Shaping a minibinder for a DUF192 protein

A loop phenylalanine, its aromatic ring next to a glycine with no side chain at all, is the landmark of this site on a DUF192 domain-containing protein from Actinomycetes. The site also includes leucine-bearing loops and an arginine-rich helical stretch.

Target sequence: MARWRDGHGTLTVHRPGGEVCVPVELAVSYRARTRGLLGRDAVQGALLLSPAASVHTFGMRMAIDVAYLDRSLRVLAVRTMAPGRLGLPRLRSRHVLEAGAGVMAGWGLVAGVSVSVG

Starting minibinder, 69 residues: MSKREREDREFNQKILKSFVKYVRKAHKKAKTKKEKAAVFKALYNFVVNTPEGELRRAMLRELKKIFAQ

Structure prediction before any mutation:
């Protein structure tokens, strides 16, 4: 986890009944984490911000889905955020996933589910 | 100046404008002194977790200015 670099990989969602794999972009550098999905009209797959304990949508034009992940990559919470909002820090969150609004439900991302990045 | 610096400046201006709008709305919605203090604390924590630089300083300046009223 601490060894990630900016780049691309695959997010695997370990839900009951089977795994879902989607493309993931890794944002580890300060610049990548700060930019997030800003300036994008669409996103394919997920964006993983690491380290991160909070999320904001200041300057965005679209709503996004956000999943907060703990150190073990277990989902703590999933929320849909409108543009121009602040998601307050969560004490246990170490990573944040972002995706297009409404997308994470289709992946089975809910609290208690674990993910892996490969 | 470089293209990267110009893009970062424009990007930061978008963030700052959106943040200031949010802060003003949050300040107006908080009615009591206790509510305003809680909102300020939450926003201050967000700002200090922003990487050091012009954006962080501008956000802090605007936050303090709005809550001084």
């Amino acid at each position: 986890m601490a060894r990630w670099r900016d780049g691309h990989g695959t997010l695997t969602v370990h839900r009951p009944g089977g795994e879902v794999c989607v493309p993931v972009e890794l944002a580890v550098s300060y610049r990548a984490r700060t930019r997030g999905l800003l300036g994008r009209d669409a996103v394919q797959g997920a964006l993983l911000l690491s380290p991160a304990a909070s999320v904001h949508t200041f300057g965005m034009r679209m709503a996004i889905d956000v999943a907060y992940l703990d150190r073990s990559l277990r989902v703590l919470a999933v929320r849909t955020m409108a543009p121009g909002r602040l998601g307050l820090p969560r004490l246990r969150s170490r990573h944040v996933l972002e995706a297009g609004a409404g997308v994470m439900a289709g992946w089975g991302l809910v609290a208690g589910v674990s993910v892996s990045v490969g | 100046m470089s293209k990267r610096e110009r893009e970062d400046r424009e990007f930061n201006q978008k963030i700052l404008k959106s943040f200031v709008k949010y802060v003003r709305k949050a300040h107006k919605k908080a009615k009591t002194k206790k509510e305003k203090a809680a909102v300020f604390k939450a926003l201050y924590n967000f700002v200090v977790n922003t990487p050091e630089g012009e954006l962080r300083r501008a956000m802090l300046r605007e936050l303090k200015k709005i809550f001084a009223q």

All structures and effects on binding described here come from computation, and none has been measured. The starting design has no reliably predicted position on the target. Each mutant is made from, and compared with, the baseline, meaning the best design so far. Substitutions are always in the binder.

Problem 1. Does the binder bind the target better with Ser18Asp and Phe19Met?

Solution. Yes, predicted binding is better, and the binder now takes a defined position. In its first helix, Asp18 lies against target Phe58 and hydrogen bonds to the backbone of target Gly59, while Met19 also touches that ring. A carboxylate is a good partner for an exposed backbone amide, which may help locate the helix, but the two substitutions cannot be credited separately. Both carry forward.

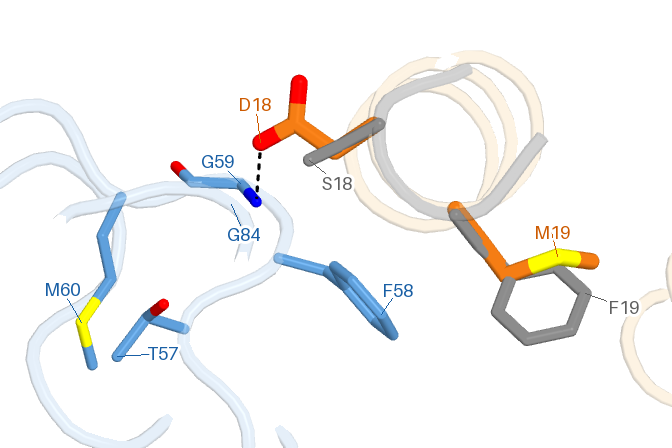
Ser18Asp and Phe19Met near target Phe58 and Gly59, with old side chains gray, new ones orange and target residues blue. The close-ups each come from a single predicted structure, whose polar contacts are dashed; the text counts only contacts that most of the models share.

Problem 2. Do Tyr22Ile and Phe46Leu weaken the interaction?

Solution. Yes, the modelled interaction weakens. In the baseline, binder Tyr22 in the first helix meets target Phe58, Arg85 and Leu86, and binder Phe46 in the second meets target His56, Phe58 and Leu86. The mutant cannot be placed reliably. Smaller, branched side chains probably cover this patch less well than rings do.

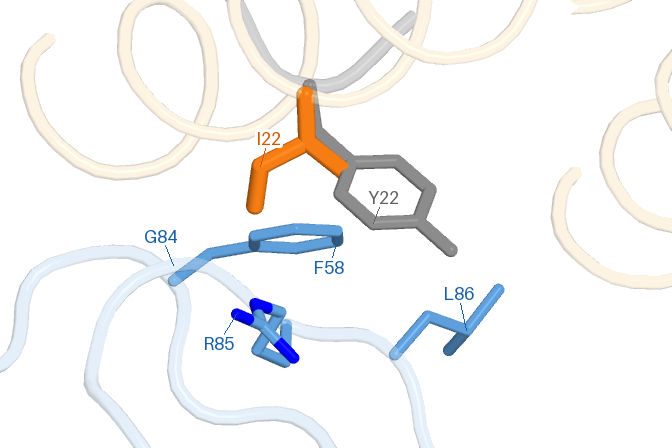
Tyr22Ile, laid onto the baseline's pose, near target Phe58, Arg85 and Leu86.

Problem 3. Suppose you might order the Phe11Val, Lys14Leu mutant. Does it bind better or worse than the baseline?

Solution. Neither, it is predicted to be about the same, so the baseline stays. In the first helix, Val11 touches target Arg35 and Leu38 as the phenylalanine does, and position 14 only grazes target Gly59 with either side chain. A ring seems unnecessary at position 11.

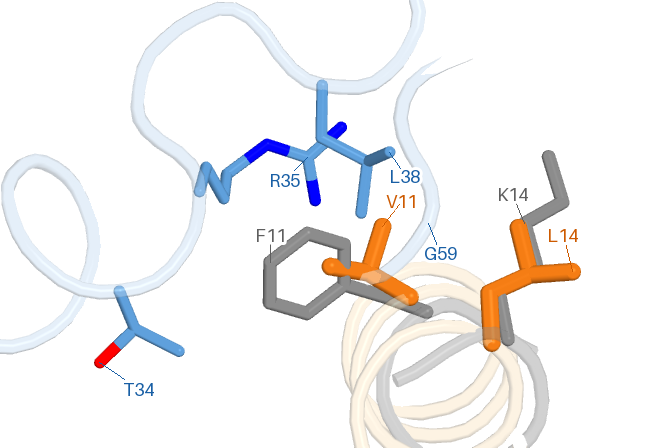
Phe11Val and Lys14Leu near target Arg35, Leu38 and Gly59.

Problem 4. Assess whether Asp18Glu with Pro51Val damages binding.

Solution. It does; predicted binding suffers badly, and the binder's placement becomes uncertain. Glutamate keeps the charge but may be too long for the hydrogen bond to target Gly59. The binder's loop also gives up a rigid proline that rests on target Tyr30. Either change could be responsible.

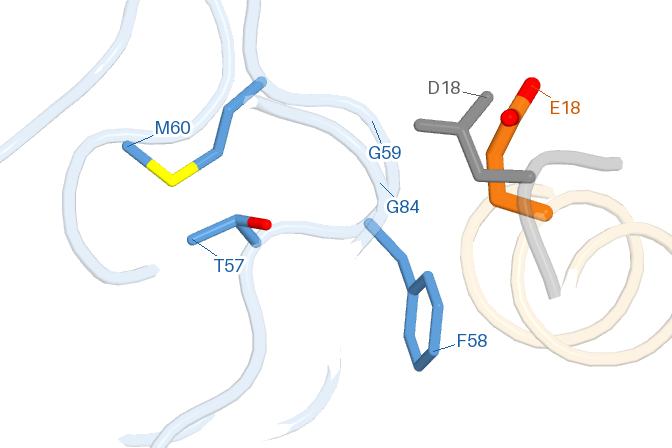
Asp18Glu near target Phe58 and Gly59.

Problem 5. Summarise the binding consequence of Asp8Tyr with Phe46Trp.

Solution. Reduced binding is predicted, with no dependable model of the complex. Binder Asp8, in the first helix, forms salt bridges with target Arg31 and Arg35, which a neutral tyrosine cannot do. Tryptophan adds bulk where binder Phe46 meets target His56, Phe58 and Leu86. This mutant does not separate the two effects.

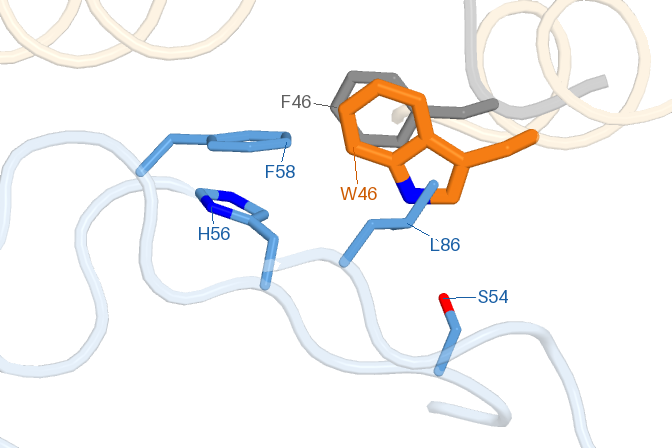
Phe46Trp near target Ser54, His56, Phe58 and Leu86.

Problem 6. Is the Ile15Tyr, Asp18Ser mutant worse at binding than the baseline?

Solution. Yes, it is computed to be worse, and it finds no clear position. Binder Ile15, in the first helix, only brushes target Thr34 and Phe58, yet a tyrosine may be too large there. Serine is shorter than Asp18 and uncharged, so it may miss the backbone of target Gly59.

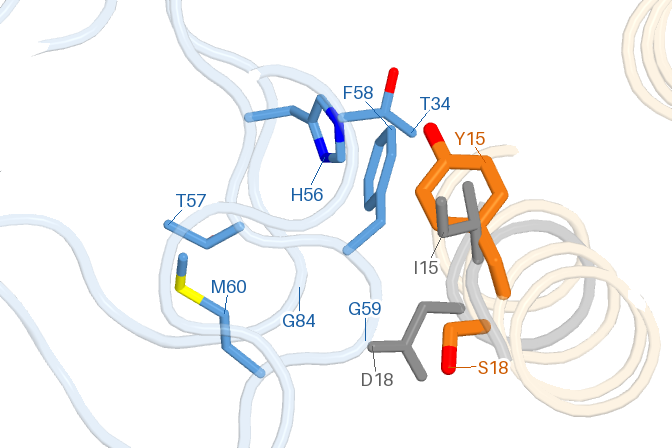
Ile15Tyr and Asp18Ser, laid onto the baseline's pose, near target Thr34, Phe58 and Gly59.

Problem 7. Does the binder bind better with Phe11Val and Pro51Phe?

Solution. Yes, predicted binding is far better. Val11 keeps the contacts with target Arg35 and Leu38. Whereas Pro51 leans on target Tyr30, Phe51 lies against target His56, and binder Glu52 now takes up the tyrosine through packing and a backbone hydrogen bond. Phe11Val makes little difference when paired with Lys14Leu, so the rearranged loop contacts are the likelier cause, though Pro51Phe is not tested alone. Both substitutions join the baseline.

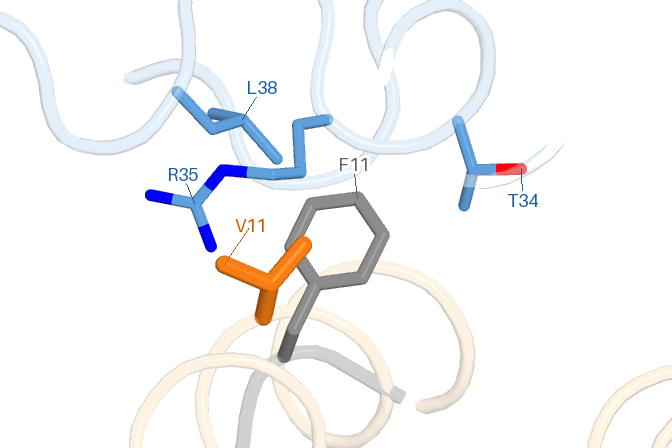
Phe11Val near target Thr34, Arg35 and Leu38.

Problem 8. Do Ile15Ala and Thr50Ile weaken the interaction?

Solution. Yes, the predicted interaction weakens sharply and loses its defined geometry. Binder Ile15 now sits against target Thr34, Leu38 and Phe58, a space that alanine's methyl group probably cannot fill. Binder Thr50, in the second helix, only skims target Tyr30, Ser54 and His56, but its replacement may also contribute.

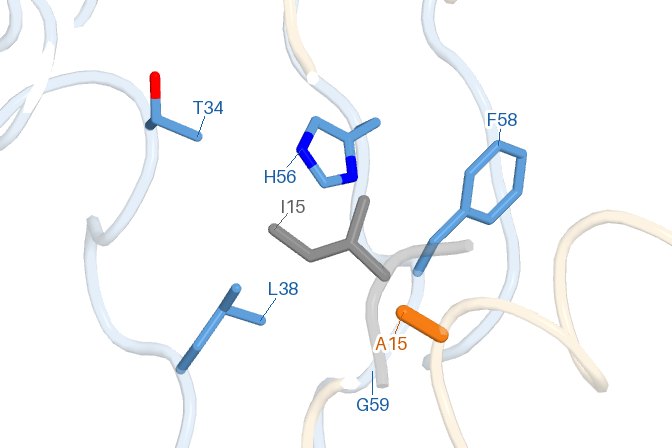
Ile15Ala near target Thr34, Leu38 and Phe58.

Problem 9. Before ordering Glu7Gln, should you expect better or worse binding than the baseline?

Solution. Neither; the prediction is about the same, and Glu7 stays. Both side chains make only glancing contact from the first helix with target Arg31 and Arg35. An acid that is merely near these arginines appears to add little.

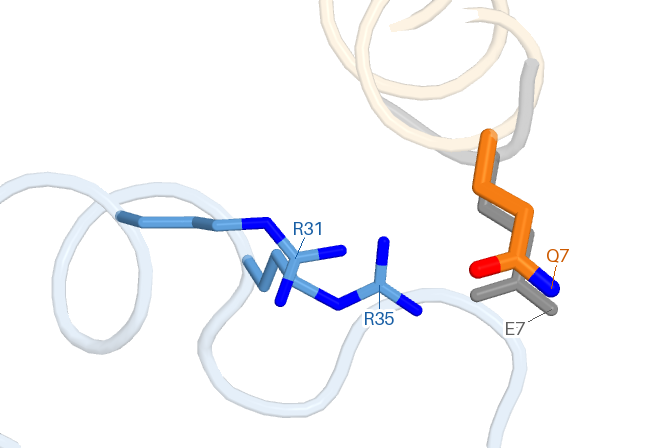
Glu7Gln near target Arg31 and Arg35.

Problem 10. Assess whether Val11Thr with Ile15Phe damages binding.

Solution. It does; modelled binding suffers greatly. Thr11 keeps target Leu38 but loses target Arg35. Phe15 retains the isoleucine's partners and adds target His56, and binder Phe51 gains target Thr34, so the contacts alone do not explain the drop. A polar hydroxyl at position 11 or a crowded ring at 15 may fit poorly.

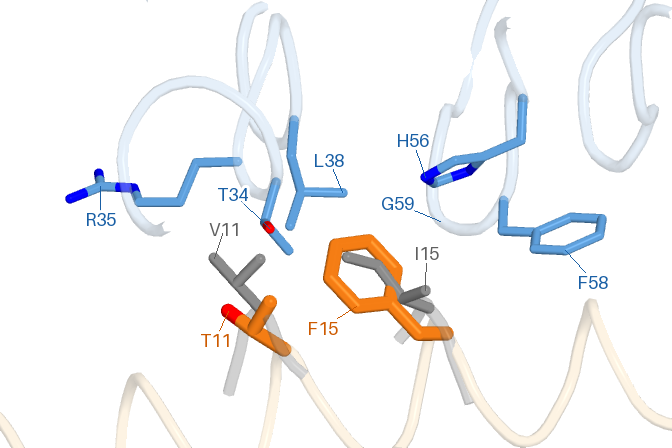
Ile15Phe and Val11Thr near target Thr34, Arg35, Leu38, His56 and Phe58.

Problem 11. What is the binding consequence of Glu7Ala with Glu52Trp?

Solution. Greatly reduced binding is predicted. Ala7 loses a marginal touch on target Arg31 and Arg35, while Trp52 preserves both the packing and the backbone hydrogen bond with target Tyr30. Such small changes in contact leave the size of the loss unexplained.

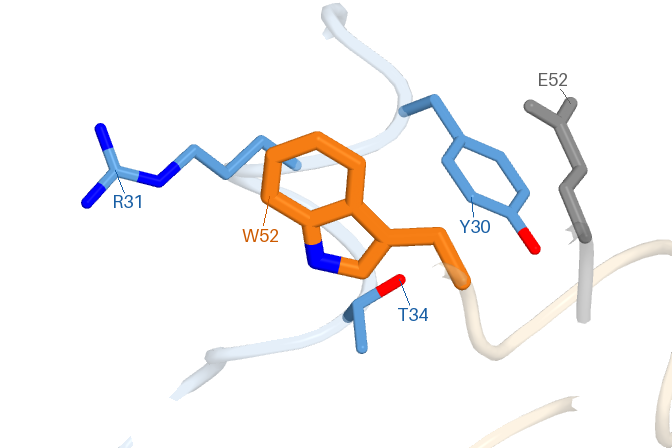
Glu52Trp near target Tyr30, Arg31 and Thr34.

Problem 12. Is the Met19Phe, Glu52Arg mutant worse at binding than the baseline?

Solution. No, it is predicted to be better, and both substitutions are kept. Position 19 regains its original ring and still meets target Phe58. Arg52 holds target Tyr30 as the glutamate does, although it brings a positive charge near target Arg33. Ring-to-ring packing might outweigh that repulsion, but the contacts do not reveal which substitution helps.

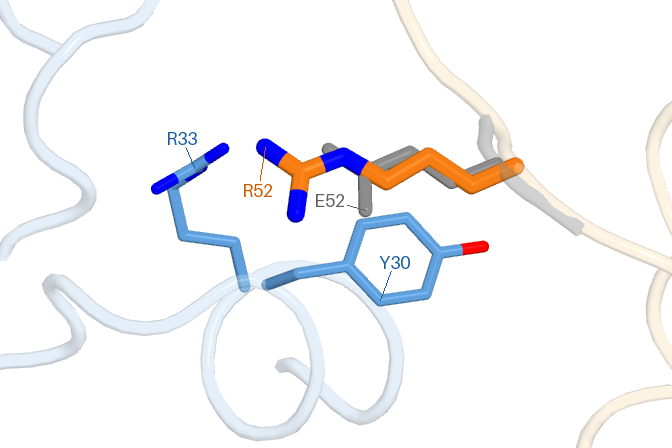
Glu52Arg near target Tyr30 and Arg33.

Problem 13. Does the binder bind better with Lys14Leu and Arg52Gln?

Solution. No, computed binding is about the same, and neither is adopted. Position 14 again hardly reaches target Gly59. Gln52 keeps the contacts with target Tyr30 and removes the like charge beside target Arg33, which suggests that this repulsion costs little.

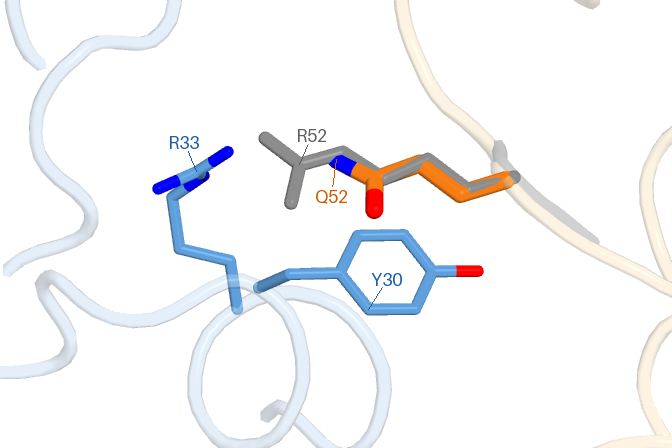
Arg52Gln near target Tyr30 and Arg33.

Problem 14. Does Arg4Gln weaken the interaction?

Solution. No, the predicted interaction is essentially unaffected, and Arg4 stays. Early in the first helix, this arginine lies along target Arg31 despite their shared charge. Glutamine keeps the packing without the charge, so charge seems unimportant here.

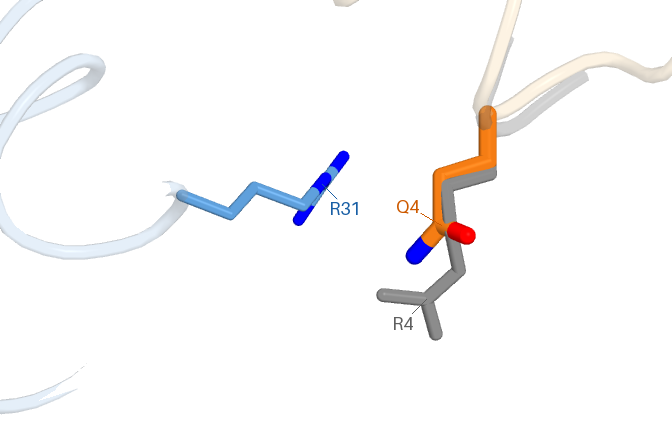
Arg4Gln beside target Arg31.

Problem 15. You are considering an order for Asp8Gly with Arg52Gly. Does it bind better or worse than the baseline?

Solution. Worse; predicted binding drops steeply. Neither glycine holds a lasting contact, so the salt bridges to target Arg31 and Arg35 and the grip on target Tyr30 disappear. Binder Arg4 and Val11 also let go of those arginines, and new contacts from binder Lys14 and Asp18 to target Gly59 and Gly84 do not compensate. Glycine's flexibility may also loosen both helix and loop.

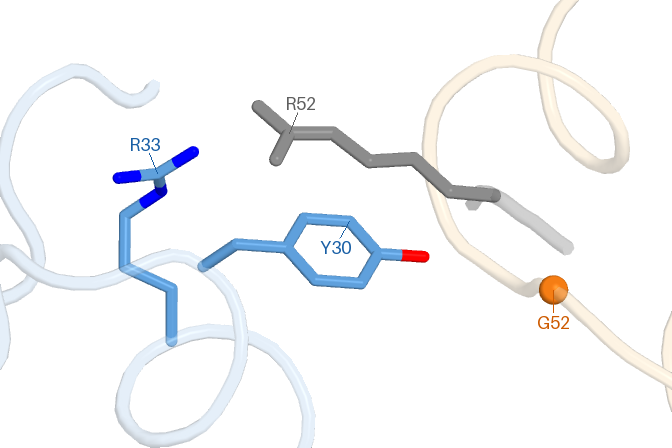
Arg52Gly near target Tyr30 and Arg33.

Problem 16. Assess whether Asp18Ile with Arg52Ile damages binding.

Solution. It does; binding is expected to suffer severely, and no trustworthy placement remains. In this baseline Asp18 pairs with target Arg61 as well as bonding to the backbone of target Gly59, and an isoleucine side chain can do neither. At position 52, branching close to the backbone might disturb the loop's hold on target Tyr30.

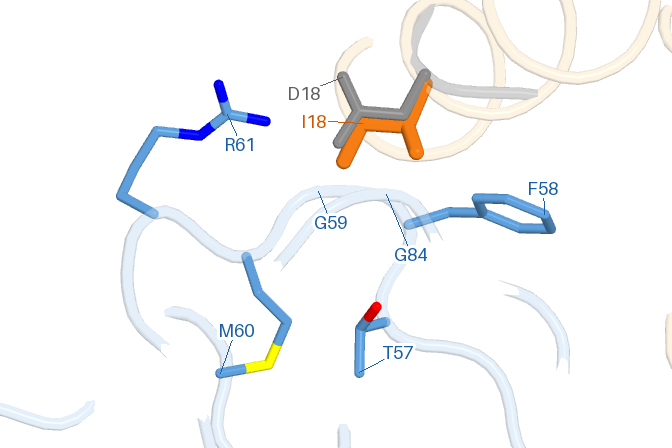
Asp18Ile, laid onto the baseline's pose, near target Phe58, Gly59 and Arg61.

Problem 17. Summarise the binding consequence of Phe46Trp alone.

Solution. Enhanced binding is predicted, and Trp46 enters the baseline. It keeps target His56, Phe58 and Leu86, extends to target Leu88 and Pro89, and hydrogen bonds to target Ser54. The indole's broader face and NH donor plausibly explain the gain, even though binder Ile15 slips off target Phe58. The loss in Problem 5 may therefore stem from Asp8Tyr, or from the different baseline.

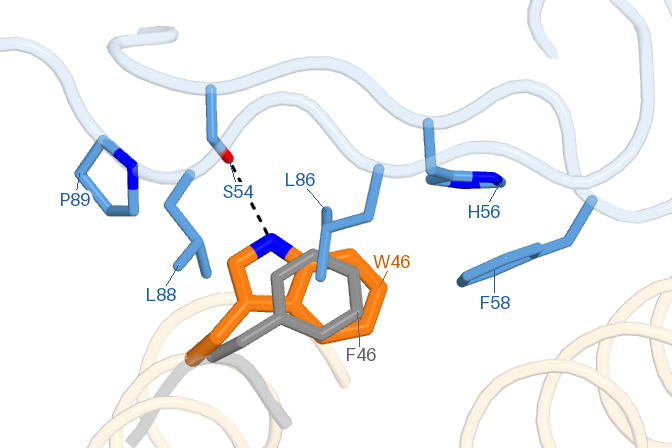
Phe46Trp near target Ser54, His56, Phe58, Leu86, Leu88 and Pro89.

Problem 18. Is the Tyr22Trp mutant worse at binding than the baseline?

Solution. Yes, it is modelled as worse. Both rings touch target Phe58 and Leu86, so the contacts offer no clear reason. The larger ring gains no new partner and may simply fit less comfortably.

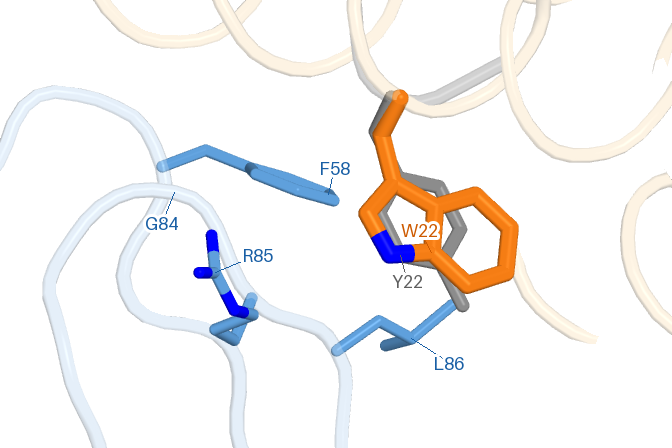
Tyr22Trp near target Phe58 and Leu86.

Problem 19. Does the binder bind better with Arg4Leu and Asp8His?

Solution. No, predicted binding is far worse. Leu4 loses touch with target Arg31, and His8 only brushes it, where Asp8 forms salt bridges with target Arg31 and Arg35. A mostly neutral histidine is a poor stand-in for a carboxylate. That is the likelier cause, although lost packing at position 4 may share the blame.

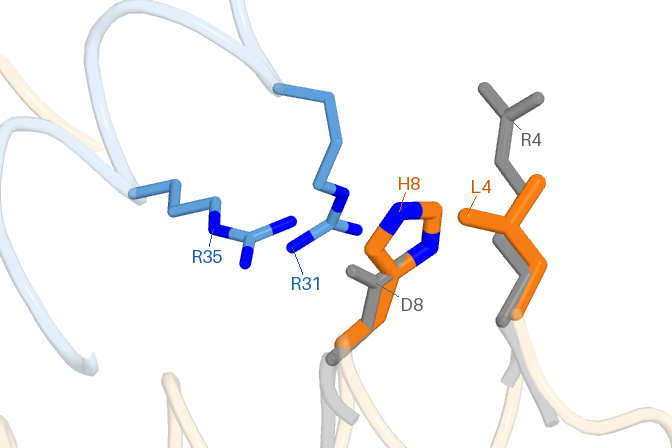
Asp8His and Arg4Leu near target Arg31 and Arg35.

The best design overall is the mutant from Problem 17. It differs from the start by Phe11Val, Ser18Asp, Phe46Trp, Pro51Phe and Glu52Arg, has a confidently modelled interface, and is predicted to bind far better.

Final sequence: MSKREREDREVNQKILKDFVKYVRKAHKKAKTKKEKAAVFKALYNWVVNTFRGELRRAMLRELKKIFAQ

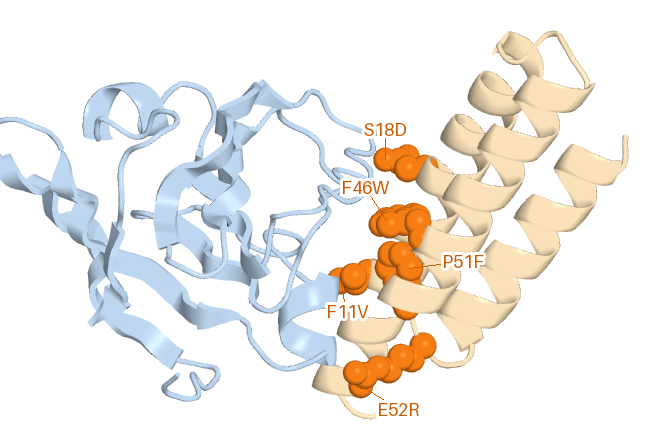
The final complex, with the target pale blue, the binder pale orange and side chains that differ from the start as orange spheres.

The predictions favor a binder that covers the patch around target Phe58 and Leu86 with aromatic rings: Phe19, Tyr22 and Trp46. Tryptophan suits position 46, where it reaches more surface and a hydrogen-bond partner, but tyrosine does better at 22. Beside target Leu38, the favored side chains are medium-sized and nonpolar, as in binder Val11 and Ile15.

The predictions also favor aspartate at binder position 8, facing target Arg31 and Arg35, and at 18, facing the backbone of target Gly59. Every mutant that replaces either one fares worse, though always alongside another substitution. In the binder's loop, they favor Phe51 followed by a long, flexible polar residue, arginine or glutamine, that lies on target Tyr30 and makes a backbone hydrogen bond to it.

Charge appears to matter little at binder positions 4, 7 and 14. Judging from paired substitutions, the changes to avoid are removing either aspartate, trading the rings at 22 and 46 for aliphatic side chains, making position 11 polar, shrinking or enlarging Ile15, and putting glycine, isoleucine or tryptophan at 52.